# Designing a minibinder against a bacterial polymer-forming cytoskeletal protein

An arginine near the end of the target chain places a positive charge beside strands rich in leucine, isoleucine and valine. The target is a bacterial polymer-forming cytoskeletal protein, and its partner here is a 70-residue minibinder.

Target sequence: MAGRSNRGPSEGYRNMSTATTIIEGMVMEGKLDAGEAPVLIAGHFTGELNAVEVILDPTGVFNGQINARRVELSGNFNGKLITEELTVGSTAVIDGDLKSNALVIELGAEVSGTIGRKS

Starting binder: HSKIYRLILKFESGDRLTIEIDGETIDKLAEKNEASPIKRLLSDGKEAYVEVKQDKDRPRVVIRFEDAEQ

Computed backbone of the complex, before any changes:
Amino acid sequence: MAGRSNRGPSEGYRNMSTATTIIEGMVMEGKLDAGEAPVLIAGHFTGELNAVEVILDPTGVFNGQINARRVELSGNFNGKLITEELTVGSTAVIDGDLKSNALVIELGAEVSGTIGRKS
Amino acid sequence: HSKIYRLILKFESGDRLTIEIDGETIDKLAEKNEASPIKRLLSDGKEAYVEVKQDKDRPRVVIRFEDAEQ
């Protein structure tokens, strides 16, 4: 038995969802459409990301565009994001354009660029 | 307390808002148990609703956009 889930892949599938994780040290480039699966980024991603939920860990680096419903940024973000809800953690360093209908920014975060409404 | 937080917000309208606040002032806002949000009318006719909150040592700025009143 390994990991948080002591179940095999077939048992996890009855929840009808999976998580996508980009681990620390991993480097990805391109376009990722994650569907309804949440995406956790602790490594490097460059490109376009579409998902329902995106979490950028303190160790994560993102360059490009995020389109999501919910985004949490705690790492290094450069580019554009469009979401309904955005949370910016105190460790985040952000440079770019943030479009969200609701934003929560923890003090300590560094934000450069613009903020605006999604719609 | 001597810790000072600074956050500079640039809206896509071109408007700017600088939030500079020390830990003592944040603690006073938490003690009041009531938000006193700032409404800012932006150059593009939208309103930004900005509120500083603290909960369990996590001071944060909450921002929501609304249409301007006529």

All structures and binding effects here are computed and would need experiments to confirm them.

Binder strand 1 and the following loop form backbone hydrogen bonds with target Ile115, while binder strand 5 pairs with target Leu103, Ile105 and Leu107. Every substitution is in the binder, and each variant is compared with the template, the best design so far.

## 1. Leu7Glu

Q: Leu7, in binder strand 1, rests against target Ile105, Leu107 and Val111. What does glutamate do here?

A: It is predicted to impair binding, so Leu7 stays. No reliable pose emerges, probably because burying a charge among hydrophobic side chains is costly.

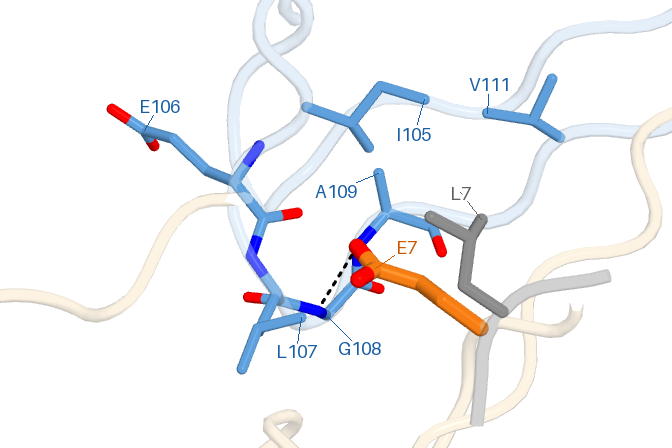
Leu7Glu, with the old side chain gray, the new one orange and target residues, including Ile105, Leu107 and Val111, blue. In every panel, a dashed line is a polar contact in that particular model; a bond that most other predictions lack is treated as absent in the text.

## 2. Phe11Leu

Q: Phe11, in binder strand 1, contacts target Ile115. How does leucine compare?

A: The modelled interface deteriorates, and the template stands. The binder cannot be placed with confidence, which suggests that leucine fills this space less well than the aromatic ring.

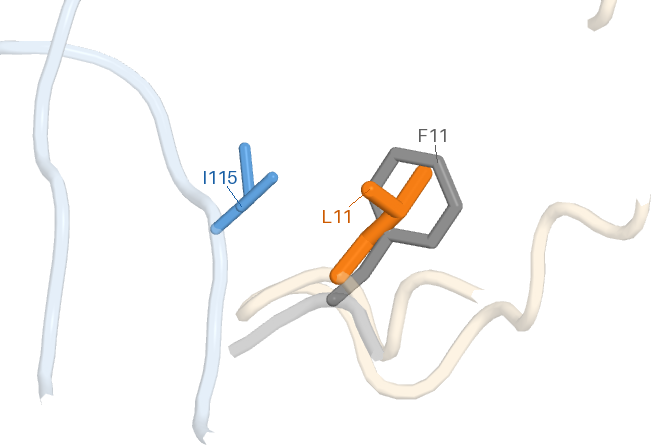
Phe11Leu beside target Ile115.

## 3. Ile8Pro

Q: Ile8, in binder strand 1, only grazes target Val111. What follows from proline?

A: The modelled interface improves, and this variant becomes the template. Pro8 remains marginal to the interface, but binder Tyr5 gains target Gly108, while binder Lys10 and Arg64 lose target Gly113 and Ala102, respectively. Proline restricts the backbone and may adjust the strand's shape, though the contacts do not explain the gain.

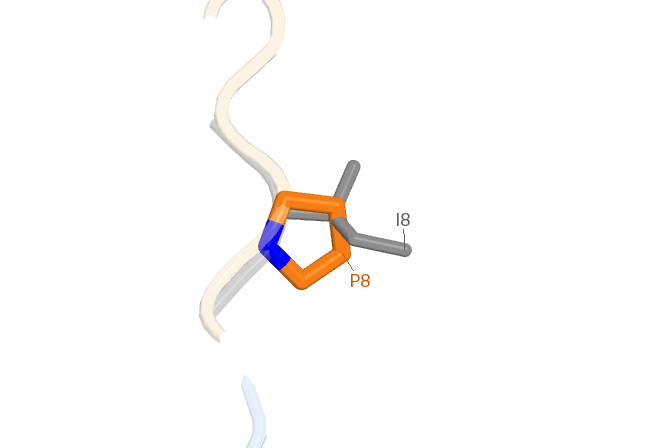
Ile8Pro, with no target residue near enough to draw.

## 4. Phe11Leu + Lys53Asp

Q: Binder Phe11 meets target Ile115, while Lys53 in binder strand 4 has no stable target contact. How do leucine and aspartate fare together?

A: The pair is predicted to impair binding severely and is dropped. No dependable pose is found. Phe11Leu was unfavorable alone, but the template has since changed, so the larger loss cannot safely be assigned to the charge reversal.

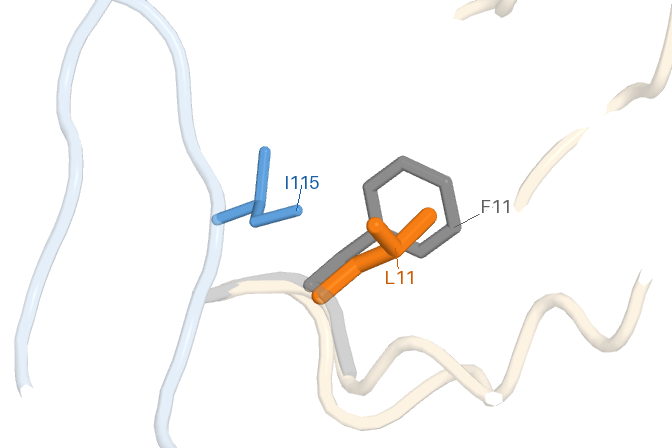
The Phe11Leu substitution of this pair, with target Ile115.

## 5. Ile21Phe + Phe65Trp

Q: Ile21 in binder strand 2 brushes target Leu107, and Phe65 in binder strand 5 contacts target Leu103, Ile115, Gly116 and Arg117. What happens when both grow?

A: The modelled interface deteriorates, and neither substitution is kept. Trp65 trades target Leu103 for Asn101. Binder Phe21 and Ile26 now lie against target Leu107, while binder Leu7 and Val61 lose it. The added bulk may disturb the original packing, but neither substitution is tested alone.

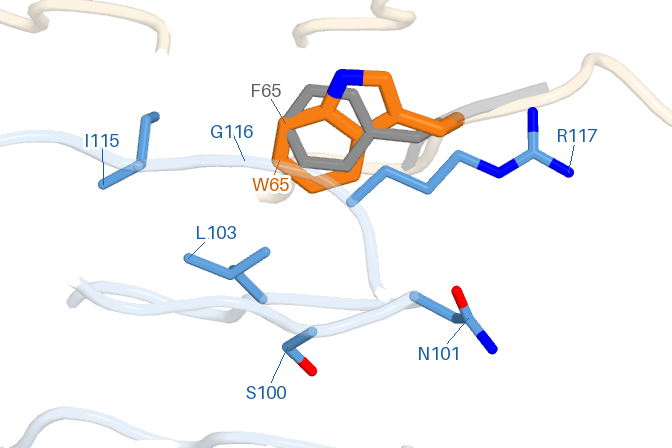
Phe65Trp among target residues including Asn101, Leu103, Ile115 and Arg117.

## 6. Leu9Phe

Q: Leu9, in binder strand 1, touches target Ile115. What is the effect of an aromatic ring?

A: It is predicted to impair binding greatly, so Leu9 remains. Phe9 reaches target Ile105 as well as Ile115, but binder Leu7 loses target Ile105 and Val111, and binder Val61 loses target Leu107. The ring seems to gain its contact by crowding its neighbors.

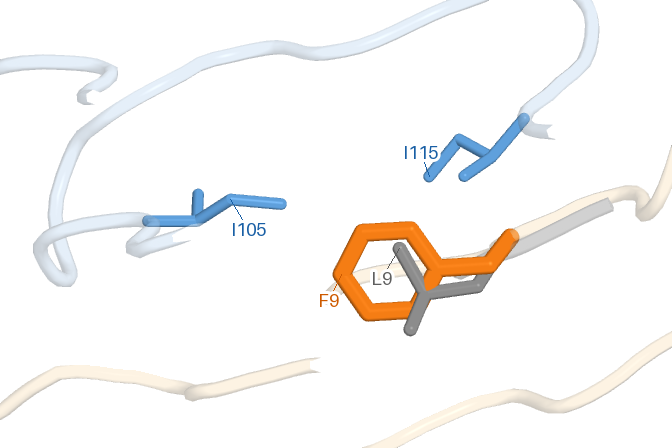
Leu9Phe with target Ile105 and Ile115.

## 7. Glu12Ile

Q: Binder loop residue Glu12 forms a salt bridge with target Lys99, shares a backbone hydrogen bond with target Ile115 and touches target Gly116. How does isoleucine perform?

A: The modelled interface deteriorates sharply, and Glu12 is retained. The variant has no trustworthy pose. Isoleucine cannot pair with the lysine's charge, and its branched side chain may also suit the loop poorly.

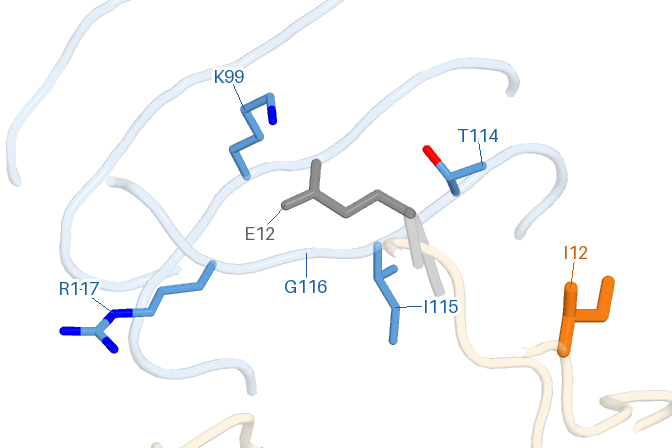
Glu12Ile laid onto the template's pose, with target residues including Lys99, Ile115 and Gly116.

## 8. Ala35Pro + Arg60His

Q: Binder loop residue Ala35 makes no lasting target contact, while Arg60 in binder strand 5 lies against target Val104 and Glu106. What do proline and histidine change?

A: Predicted binding stays about the same, and so the template is kept. Pro35 makes no lasting contact either, and His60 keeps both partners, suggesting that this packing does not require arginine.

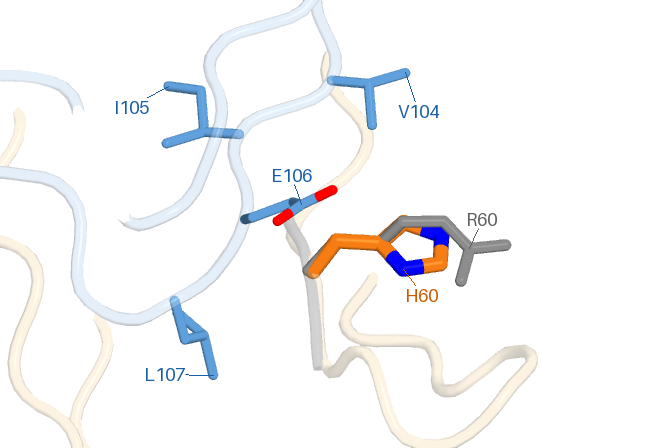
Arg60His beside target Val104, Ile105, Glu106 and Leu107.

## 9. Asp67Trp

Q: Asp67, in binder strand 5, forms a salt bridge with target Arg117. What comes of tryptophan here?

A: The substitution is predicted to impair binding and is set aside. Trp67 hydrogen-bonds to the backbone of target Ser100 and contacts target Asn101, Gly116 and Arg117, while the backbone of binder Ala68 gains a hydrogen bond to that arginine. These additions apparently fail to make up for the lost charge pair.

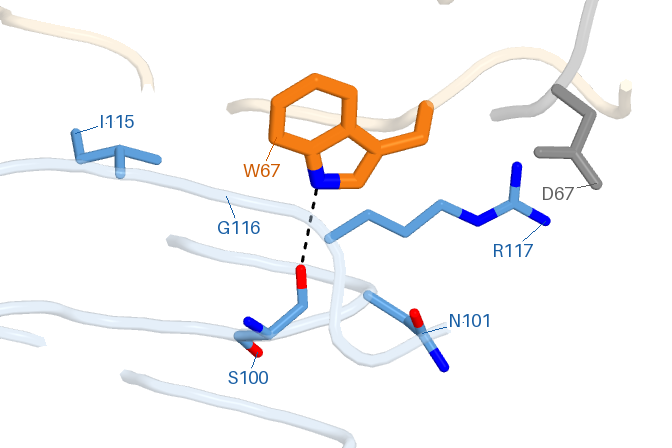
Asp67Trp, with the old binder laid onto the new pose, near target Ser100, Asn101 and Arg117.

## 10. Val52Ile

Q: Val52, in binder strand 4, has no consistent target contact. Does one more carbon matter?

A: The modelled interface is essentially unchanged, and Val52 stays. Ile52 also lacks a target partner, as seems reasonable for a conservative change outside the interface.

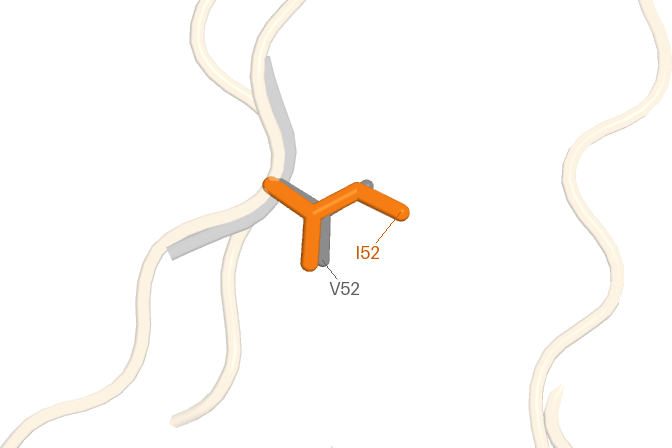
Val52Ile, with no target residue within drawing distance.

## 11. Phe11Ala

Q: Binder Phe11 sits against target Ile115. What happens when its side chain becomes a methyl group?

A: The modelled interface deteriorates markedly, so Phe11 is kept. No credible pose remains. Alanine costs more than leucine alone did on the earlier template, consistent with a need for hydrophobic bulk here.

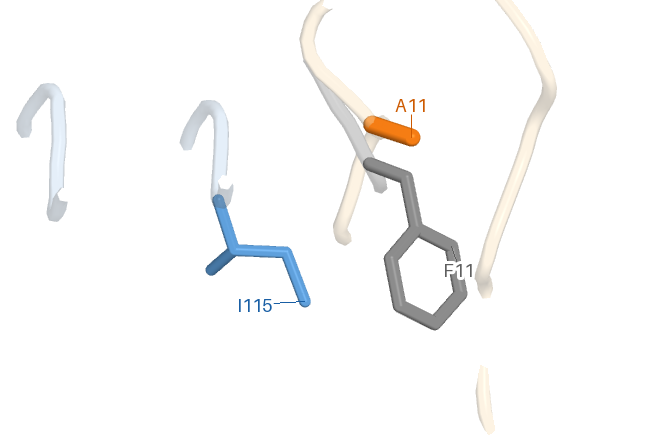
Phe11Ala next to target Ile115.

## 12. Phe11Tyr + Arg60Tyr

Q: Binder Phe11 contacts target Ile115, and binder Arg60 contacts target Val104 and Glu106. How do two tyrosines compare?

A: Together they are predicted to impair binding, and the template holds. Tyr11 touches target Gly116 instead of Ile115, while Tyr60 keeps both partners. Target Val111 passes from binder Leu7 to Leu9, binder Ile21 gains target Leu107, and binder Arg58 loses its salt bridge with target Glu106. The hydroxyl at position 11 may shift the packing, but either substitution could be responsible.

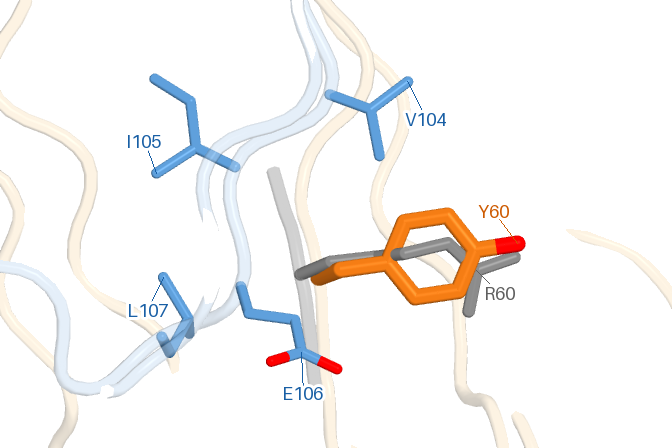
Arg60Tyr with target Val104, Ile105, Glu106 and Leu107.

## 13. Lys46Leu

Q: Lys46, in binder strand 4, lies close to target Arg117. What does leucine do in its place?

A: It is predicted to improve binding and joins the template. Leu46 nestles against the arginine, while binder Glu12 loses contact with target Gly116. The likely benefit is that two positive charges no longer repel, and leucine can lie along the arginine's hydrocarbon stem.

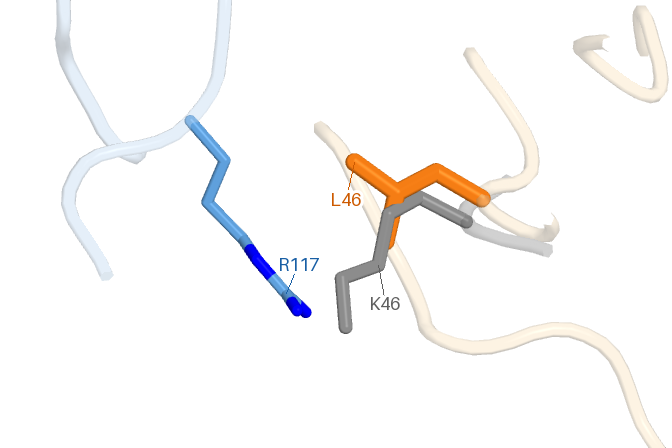
Lys46Leu beside target Arg117.

## 14. Ile26Leu + Asp57Gly

Q: Ile26 in binder helix 1 skims target Leu107, and binder loop residue Asp57 has no stable target contact. What results from leucine and glycine?

A: The modelled interface improves, and both are carried forward. Leu26 still only skims target Leu107 and Gly57 gains no partner, so the contacts offer no explanation. Leucine generally suits helices and glycine eases tight turns, but neither can be credited separately.

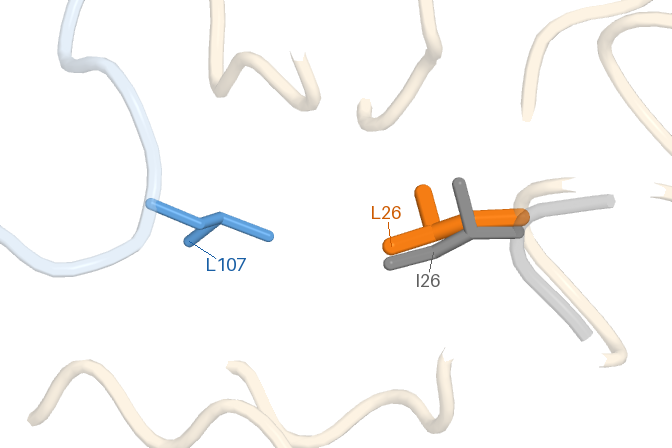
Ile26Leu near target Leu107.

## 15. Glu66Ala

Q: Glu66, in binder strand 5, makes glancing contact with target Arg117. What does removing its charge do?

A: Predicted binding holds about level, and the template keeps Glu66. Ala66 is similarly peripheral, suggesting that the glutamate contributes little despite the nearby positive charge.

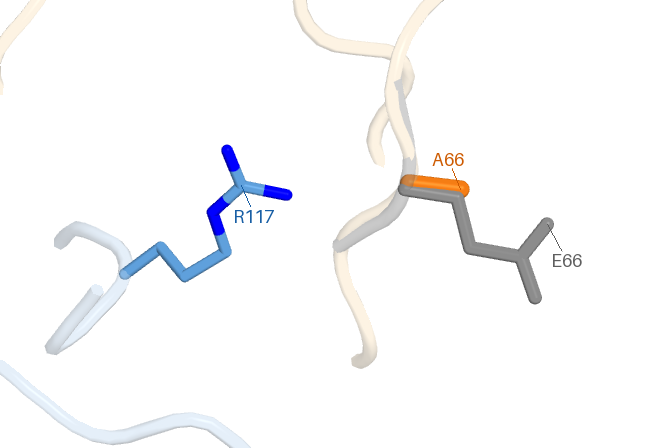
Glu66Ala with target Arg117.

## 16. Ser36Leu

Q: Ser36, in binder strand 3, has no persistent target contact. How does leucine fare?

A: This substitution is predicted to improve binding and enters the template. Leu36 has no persistent target contact either. It might stabilize the binder's own fold, but the contacts leave the cause open.

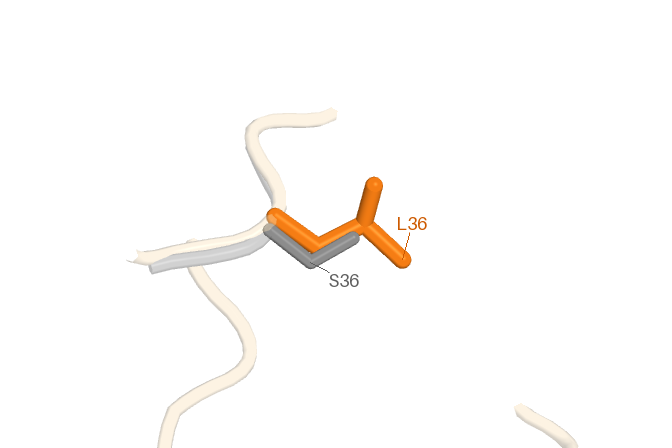
Ser36Leu, with no target residue close enough to show.

## The best design

The top-ranked design carries Ile8Pro + Ile26Leu + Ser36Leu + Lys46Leu + Asp57Gly. Its interface is modelled with confidence, and it is predicted to bind far better than the start.

Final binder: HSKIYRLPLKFESGDRLTIEIDGETLDKLAEKNEALPIKRLLSDGLEAYVEVKQDKGRPRVVIRFEDAEQ

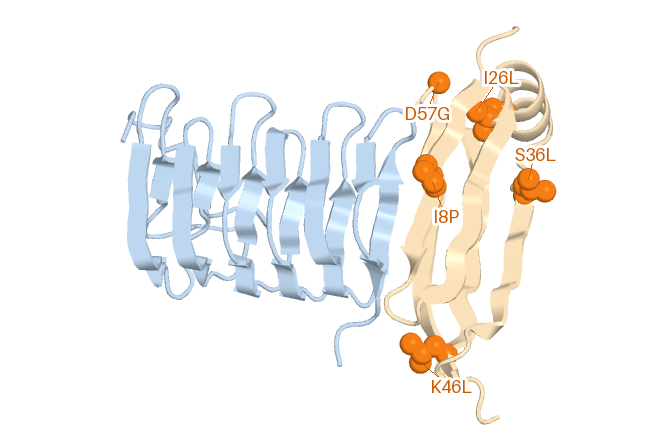
The whole final complex, with the target pale blue, the binder pale orange and side chains that differ from the start as orange spheres.

## What this target wants from a binder

The predictions favor backbone pairing along two segments: binder Lys10 and Glu12 with target Ile115, and binder Pro59, Val61 and Ile63 with target Leu107, Ile105 and Leu103, respectively. They also favor closely fitted hydrophobic side chains, with leucine at binder positions 7 and 9 and phenylalanine at 11 and, less certainly, 65.

Around this core, the preferred arrangement puts binder Glu12 opposite target Lys99, and binder Asp67 and an uncharged Leu46 beside target Arg117. Binder Pro8, Leu36 and the Leu26 and Gly57 pair are also favored despite little direct contact.

The predictions argue against a negative charge at binder position 7, extra bulk at 9, a smaller side chain at 11, a positive charge at 46, and trading the salt bridge at 12 or 67 for a hydrophobic side chain.